# Mutating a nanobody against a mycobacterial TIGR03086 family protein

The target is a TIGR03086 family protein from Mycobacterium, possibly a single domain of it. The site is a mostly helical surface that mixes small and hydrophobic side chains with glutamine and glutamate. The binder is a 126-residue nanobody. All structures and binding effects here are computed; none are measured.

Target sequence: MTDWDMPVATVLGSMPAAQAIGIITYSTLIHSWDLAVAIDQPVEFDVSEAALAEAVGSQLVPALQPQGMFGPEVEVGTDASPTERVVAFSGRNPL

Starting nanobody: QVQLVESGGGLVQAGGSLRLSCAASGNIPSYYTMGWYRQTPGSQRELVATITLGRFTGAGNTNYVDSVKGRFTISGDNAKNTVYLQMSSLKPEDTAVYYCNLQFFNFLPLKDYDYWGQGTQVTVSS

The two are predicted to dock like this:
Amino acid sequence: MTDWDMPVATVLGSMPAAQAIGIITYSTLIHSWDLAVAIDQPVEFDVSEAALAEAVGSQLVPALQPQGMFGPEVEVGTDASPTERVVAFSGRNPL
Amino acid sequence: QVQLVESGGGLVQAGGSLRLSCAASGNIPSYYTMGWYRQTPGSQRELVATITLGRFTGAGNTNYVDSVKGRFTISGDNAKNTVYLQMSSLKPEDTAVYYCNLQFFNFLPLKDYDYWGQGTQVTVSS
């Protein structure tokens, strides 16, 4: 067992530290996007941010949809950026 | 469960070209790495090339072992969960069994997954 396997307390319960960090990072990226839209200054995730958001979000979003924490995936066009696809998967409308 | 099916191996003369394909099926994750490894008898399996694939991010970063740079090209087709290795300027030392690999990190629960194909023989005659 490594330090990353040690349980930590979160608002979602006790979980391994690596999992908690992934959830926090995903939430931060998504909320940063929400804030950017709210102030009319849209942002694009860089390659690493988009990859992390996809890797974590593709598993986290379906797990939390039954609890009402995310809406259904929003349809986007074939020209959508990786950022738009990632946030649309979470139920946000990037268009 | 992920299954990998390689194709495209065979016998080719030195200086020739060959294209390997690997199709993944089963429970394919949204973001993963596929690649090719090769092995000769008595040696450990050697990395040849990798590529990242994402449903949202598309085909991404590639990586190659130095001995194949400029001669081999890895590419991916996200829609088919398939990767290709275009092998050009083949040399006798490229003779090996080529294995397709798929790796991903599962977040819930935390676990690394690692899947291998059965291998396809590539033989380069002088």

Numbering runs sequentially along each chain, without an antibody scheme. At the start, binder CDR1 and CDR2 gather around target E54, while CDR3 lies against target Q19 and Q59. Each trial mutates the parent sequence, meaning the best design so far, and is compared with it.

## Trial 1: L110G

Introducing L110G into CDR3 increases the predicted affinity. Leucine packs against target P16, A18 and Q19, whereas glycine makes no lasting contact. The neighboring residues rearrange: binder F105 and N106 pick up target Q19, while binder F107 gains target A55 but loses I23 and its backbone hydrogen bond to Q19. A more flexible loop may settle better. L110G is carried forward.

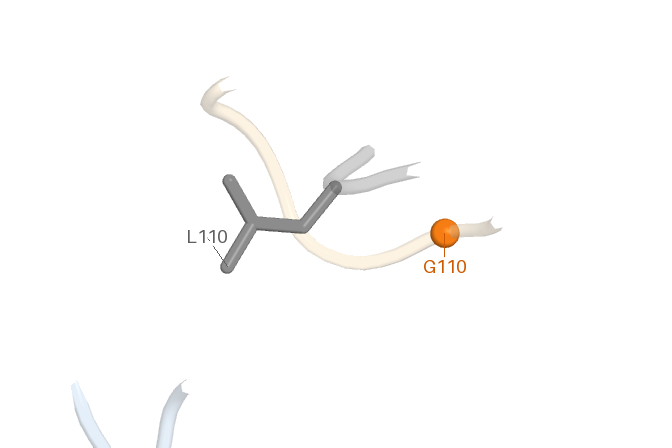
L110G, with the old binder overlaid on the new pose; close-ups show the old side chain in gray, the new in orange and target residues in blue, though none is near enough here. In every panel, a dashed line is a polar contact in that particular model; the description keeps to bonds found in a majority of the models.

## Trial 2: T57Y

Carrying T57Y, the nanobody is predicted to be a far weaker binder than the parent. This CDR2 threonine rests on target A50 and hydrogen-bonds to E54 through both backbone and side chain. The tyrosine variant has no reliable pose, so crowding by the ring is only a guess. T57 stays.

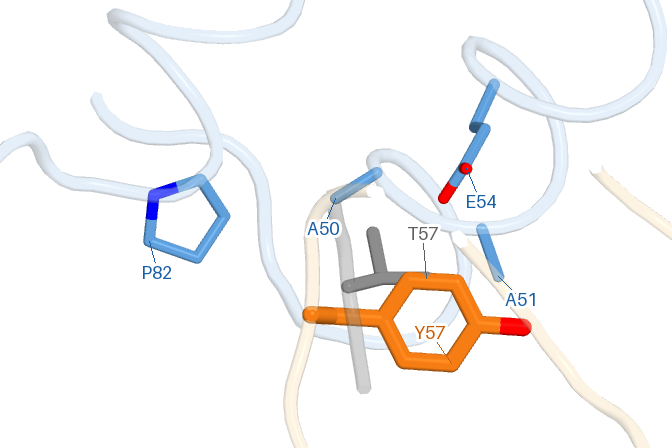
T57Y beside target A50, A51, E54 and P82.

## Trial 3: N106A

The N106A variant is expected to perform about on par with the parent. Asparagine and alanine make the same backbone hydrogen bond from CDR3 to target Q19, suggesting that the side-chain amide adds little. The parent keeps N106.

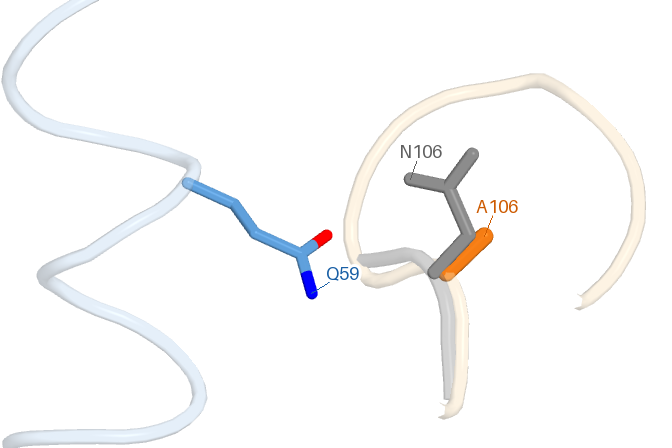
N106A near target Q59.

## Trial 4: T57F

T57F greatly hurts modelled binding. As with tyrosine, no trustworthy pose emerges. Both rings fare badly with or without a hydroxyl, so the space beside target A50 and E54 probably suits the small threonine better. The mutation is dropped.

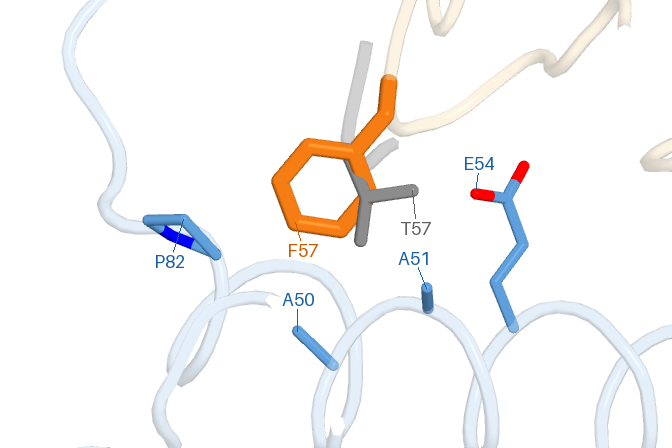
T57F beside target A50, A51, E54 and P82.

## Trial 5: P109A

The P109A variant is predicted to gain affinity. The CDR3 proline has no consistent target contact, and alanine only grazes target Q19. A backbone hydrogen bond to Q19 shifts from binder N106 to F107. Removing the proline ring may let the loop align better, although the contacts alone hardly explain the gain. P109A joins the parent.

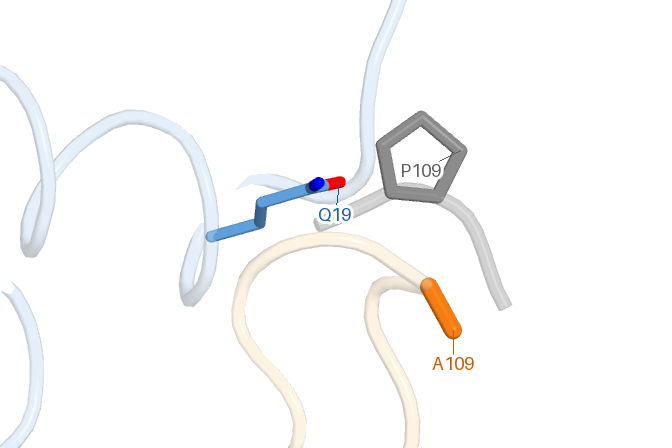
P109A near target Q19.

## Trial 6: Y31T

Introducing Y31T into CDR1 lowers the computed affinity. Tyrosine lies across target A51, E54 and A55, while the shorter threonine reaches only E54 and A55. Alanines leave a shallow patch on a helix, which a flat ring probably covers more fully. Y31 stays.

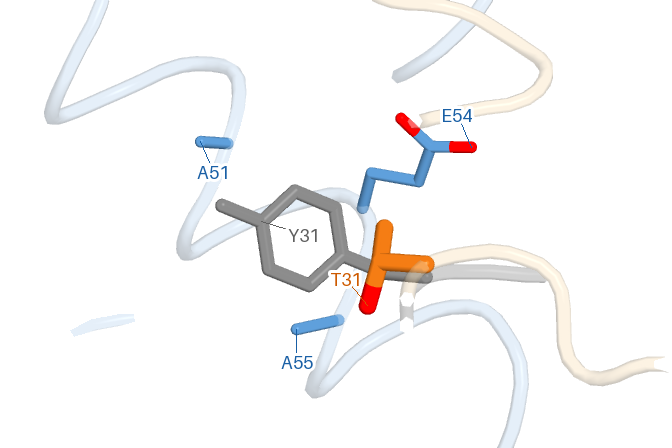
Y31T against target A51, E54 and A55.

## Trial 7: L108D

With L108D, the nanobody is likely a weaker binder in the model. The CDR3 leucine packs against target Q59 and A63, and its backbone hydrogen-bonds to Q19. Aspartate loses that bond and merely brushes Q59. A short, charged side chain seems ill suited to this partly nonpolar surface. L108 stays.

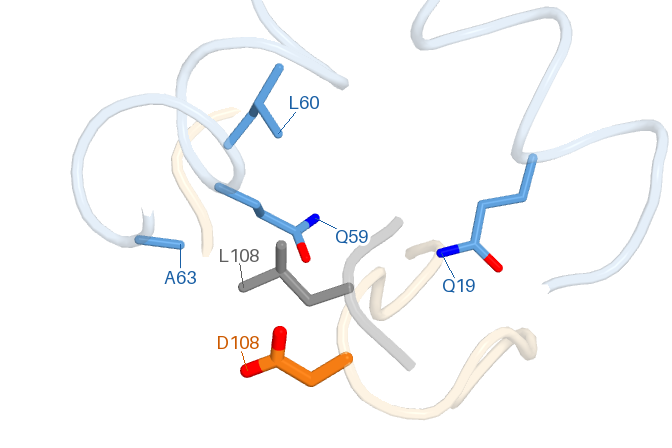
L108D with target Q19, Q59, L60 and A63.

## Trial 8: T57L

The T57L variant performs worse than the parent in the prediction. Leucine keeps the backbone hydrogen bond to target E54 and touches A50, A51 and P82, but it cannot make threonine's side-chain hydrogen bond. The extra nonpolar contact apparently fails to repay that loss. T57 stays.

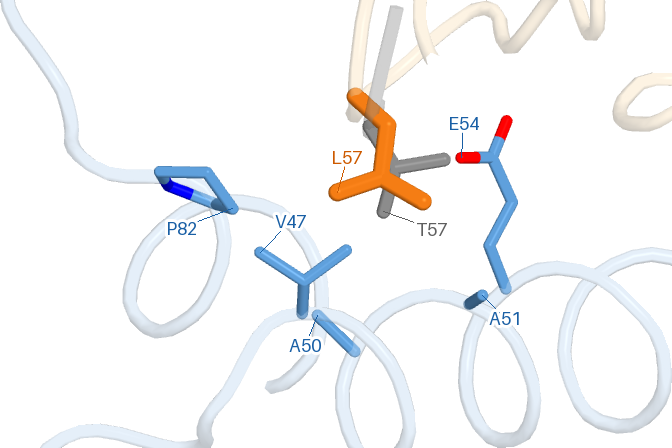
T57L among target V47, A50, A51, E54 and P82.

## Trial 9: G54A/F56L/F107Y

Together, G54A/F56L/F107Y help predicted binding. In CDR2, alanine only skims target E54, as glycine does. Binder L56 keeps the backbone hydrogen bond to target E54 and the packing on E54, V86 and F89, but gives up R85.

In CDR3, Y107 retains phenylalanine's backbone hydrogen bonds to target Q19 and Q59 and its packing on G22, A55, V56 and Q59, and now also packs on Q19. Elsewhere, binder T57 gains packing on target E54 and P82, and binder F105 reaches target A18. The fit may be closer in both loops, but no single mutation can take the credit. All three enter the parent.

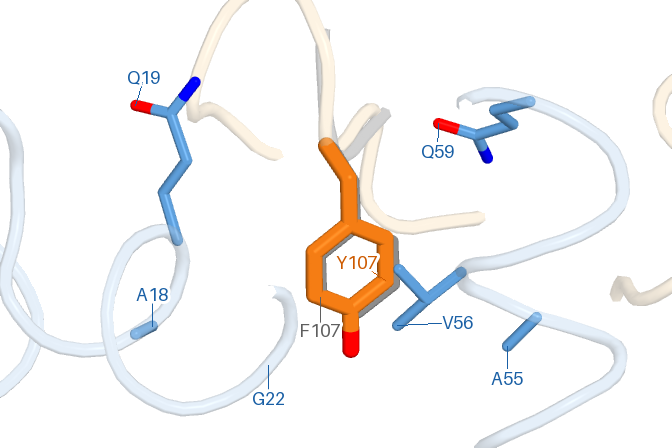
F107Y with target A18, Q19, G22, A55, V56 and Q59.

## Trial 10: F105G

The F105G variant is expected to lose much of its affinity. Glycine preserves the CDR3 backbone hydrogen bond to target Q59, but the ring's packing on A18 and Q19 disappears. Binder Y31, T57 and Y107 also shed contacts, and new ones, including a salt bridge from binder R55 to target E73, do not compensate. The ring probably helps seat the loop. F105 stays.

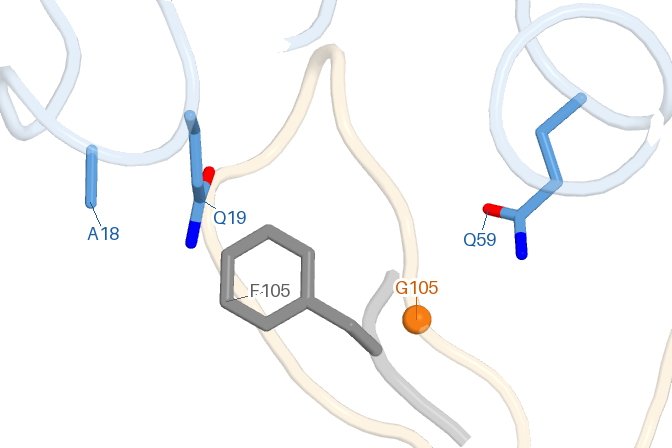
F105G with target A18, Q19 and Q59.

## Trial 11: Y107K

Introducing Y107K sharply decreases the predicted affinity. Tyrosine lies against target Q19, G22, A55, V56 and Q59, with backbone hydrogen bonds to both glutamines. Lysine holds none of these contacts, and binder S30 loses its hydrogen bond to target E54. A flexible, charged chain appears a poor match for this largely nonpolar patch. Y107 stays.

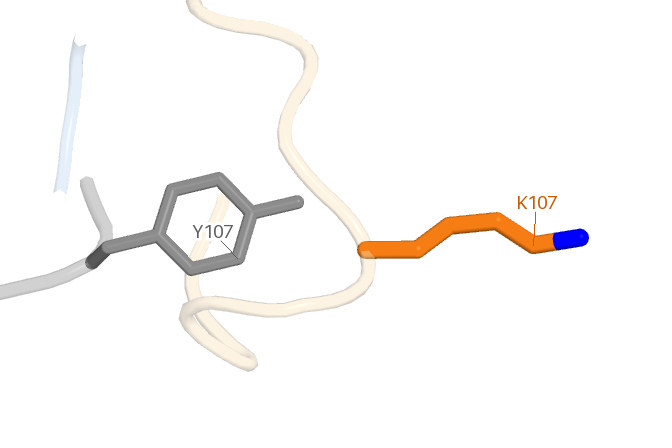
Y107K, with the old binder overlaid on the new pose and no target residue close enough to draw.

## Trial 12: T57V/Y107F/G110L

Carrying T57V/Y107F/G110L, the nanobody is predicted to bind far more weakly. Valine resembles threonine in shape but lacks the hydroxyl that bonds to target E54. Binder F107 loses target A55 and the backbone hydrogen bond to Q19, while gaining I23. Binder L110 returns to target P16, A18 and Q19, as binder F105 leaves A18 and Q19. This echoes trial 1 and suggests that the two side chains compete, though the three effects cannot be separated. None is kept.

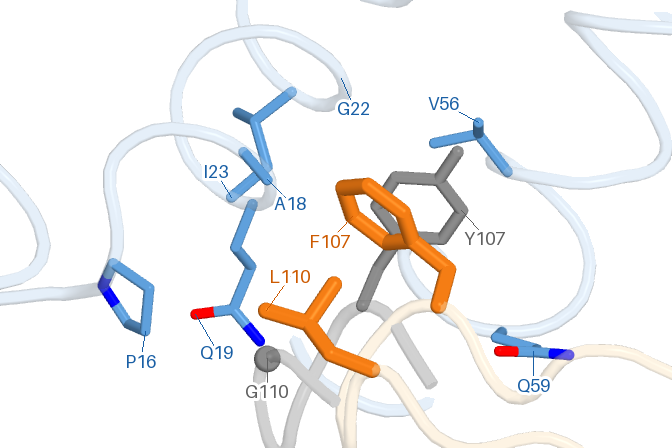
Y107F and G110L with target P16, A18, Q19, G22, I23, V56 and Q59.

## Trial 13: L56N/F105S/Y107W

The L56N/F105S/Y107W variant is expected to perform far worse than the parent. Binder N56 gains contact with target R85, including a backbone hydrogen bond, but abandons hydrophobic V86 and F89. Binder S105 loses target A18 and Q19 and scarcely reaches Q59. Binder W107 packs only on target Q19 and Q59, without either backbone hydrogen bond. Lost nonpolar packing is a plausible cause, but no one mutation can be blamed. The parent is unchanged.

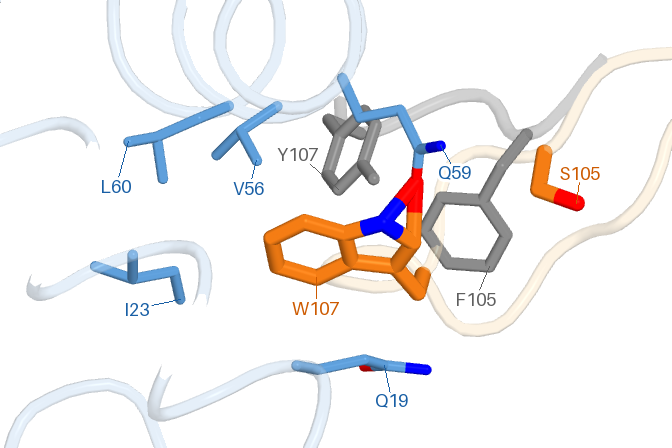
Y107W and F105S, with the old binder overlaid on the new pose, near target Q19, I23, V56, Q59 and L60.

## Trial 14: Y31W

Y31W hurts modelled binding severely. Despite its size, tryptophan touches only target E54 and A55, losing A51 just as threonine does. The indole may fit this patch awkwardly, but the contacts do not explain why the drop is larger. Y31 stays.

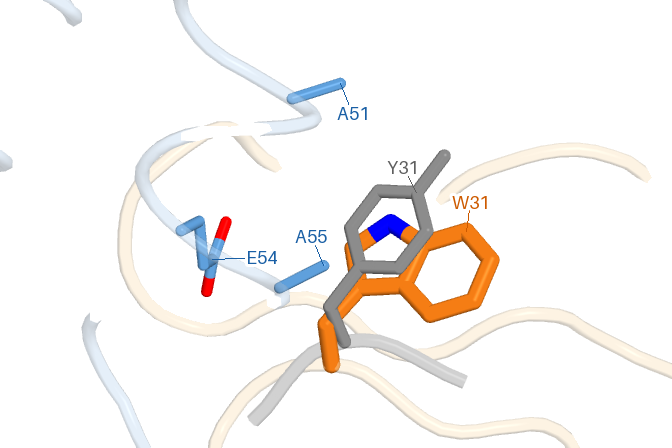
Y31W against target A51, E54 and A55.

## Trial 15: Y107L

The Y107L variant is predicted to suffer a large loss of affinity. Leucine keeps both backbone hydrogen bonds, but trades target G22, A55 and V56 for I23 and L60. Binder F105 also loses its packing, and binder L108 its hydrogen bond to target Q19. Hydrophobicity alone seems insufficient; a flat ring probably fits better over the small target G22 and A55. Y107 stays.

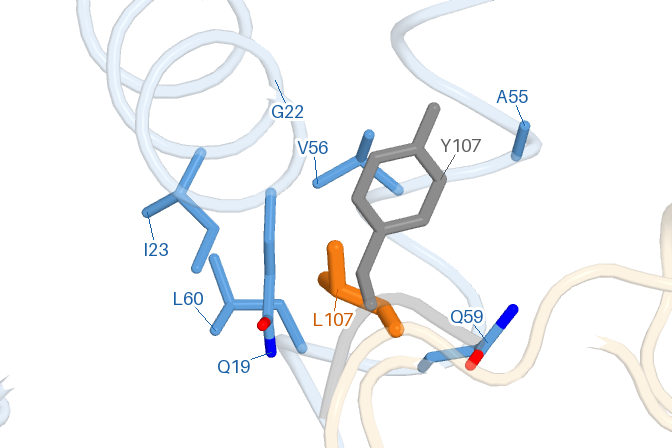
Y107L among target Q19, G22, I23, A55, V56, Q59 and L60.

## Trial 16: A54L

Introducing A54L into CDR2 reduces the computed affinity. Leucine packs on target A51 and E54, where alanine makes only a glancing contact with E54. However, binder Y31 and T57 lose packing on target E54, and binder L56 loses target V86. The added bulk appears to displace its neighbors. The parent keeps A54.

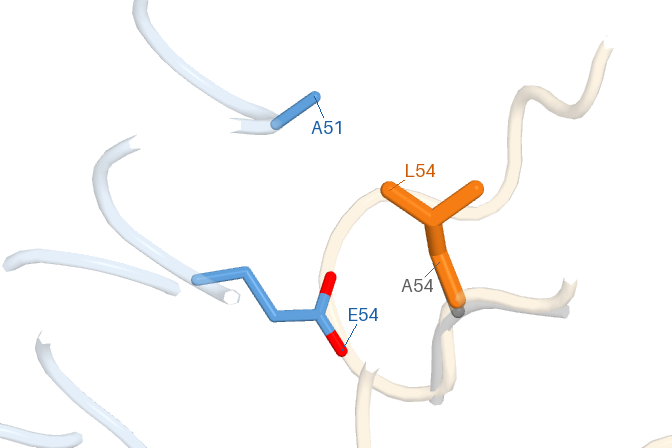
A54L beside target A51 and E54.

## Trial 17: R55K

With R55K, the nanobody is predicted to bind about as well as the parent. Both CDR2 residues engage target E54 through the backbone, which probably makes the choice between these positive side chains unimportant. R55 stays.

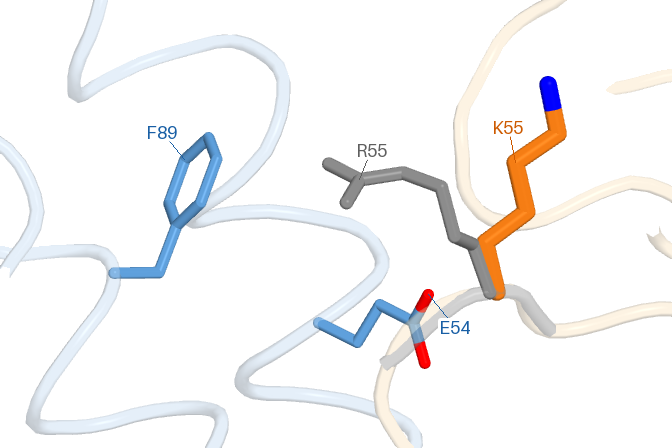
R55K near target E54 and F89.

## The final design

The best design comes from trial 9 and carries G54A/F56L/F107Y/P109A/L110G. It is predicted to bind far better than the starting nanobody, with a confidently modelled interface.

Final sequence: QVQLVESGGGLVQAGGSLRLSCAASGNIPSYYTMGWYRQTPGSQRELVATITLARLTGAGNTNYVDSVKGRFTISGDNAKNTVYLQMSSLKPEDTAVYYCNLQFFNYLAGKDYDYWGQGTQVTVSS

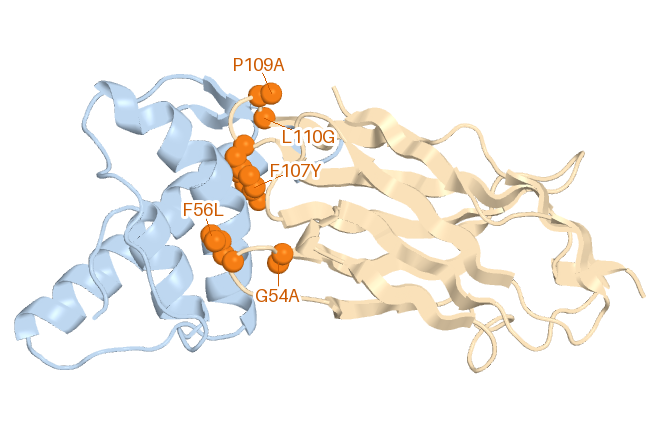
The final complex, with the target in pale blue, the binder in pale orange and side chains that differ from the start as orange spheres.

## What this target wants from a binder

The predictions favor two anchoring regions. Around target E54, they favor hydrogen bonds from binder S30, the backbone of binder positions 55–57 and the hydroxyl of T57. Binder Y31 covers target A51 and A55, while a hydrophobic residue at binder position 56 meets target V86 and F89. Binder position 54 is best kept small.

Around target Q19 and Q59, they favor CDR3 backbone hydrogen bonds supported by phenylalanine at 105, tyrosine or phenylalanine at 107 and leucine at 108. Alanine at 109 and glycine at 110 do better than proline and leucine, despite touching the target very little. Binder positions 55 and 106 tolerate the one substitution tried at each.

The changes to avoid in the binder are aromatic or purely hydrophobic residues at 57, threonine or tryptophan at 31, bulk at 54 or 110, loss of the ring at 105 or 107, and lysine at 107 or aspartate at 108.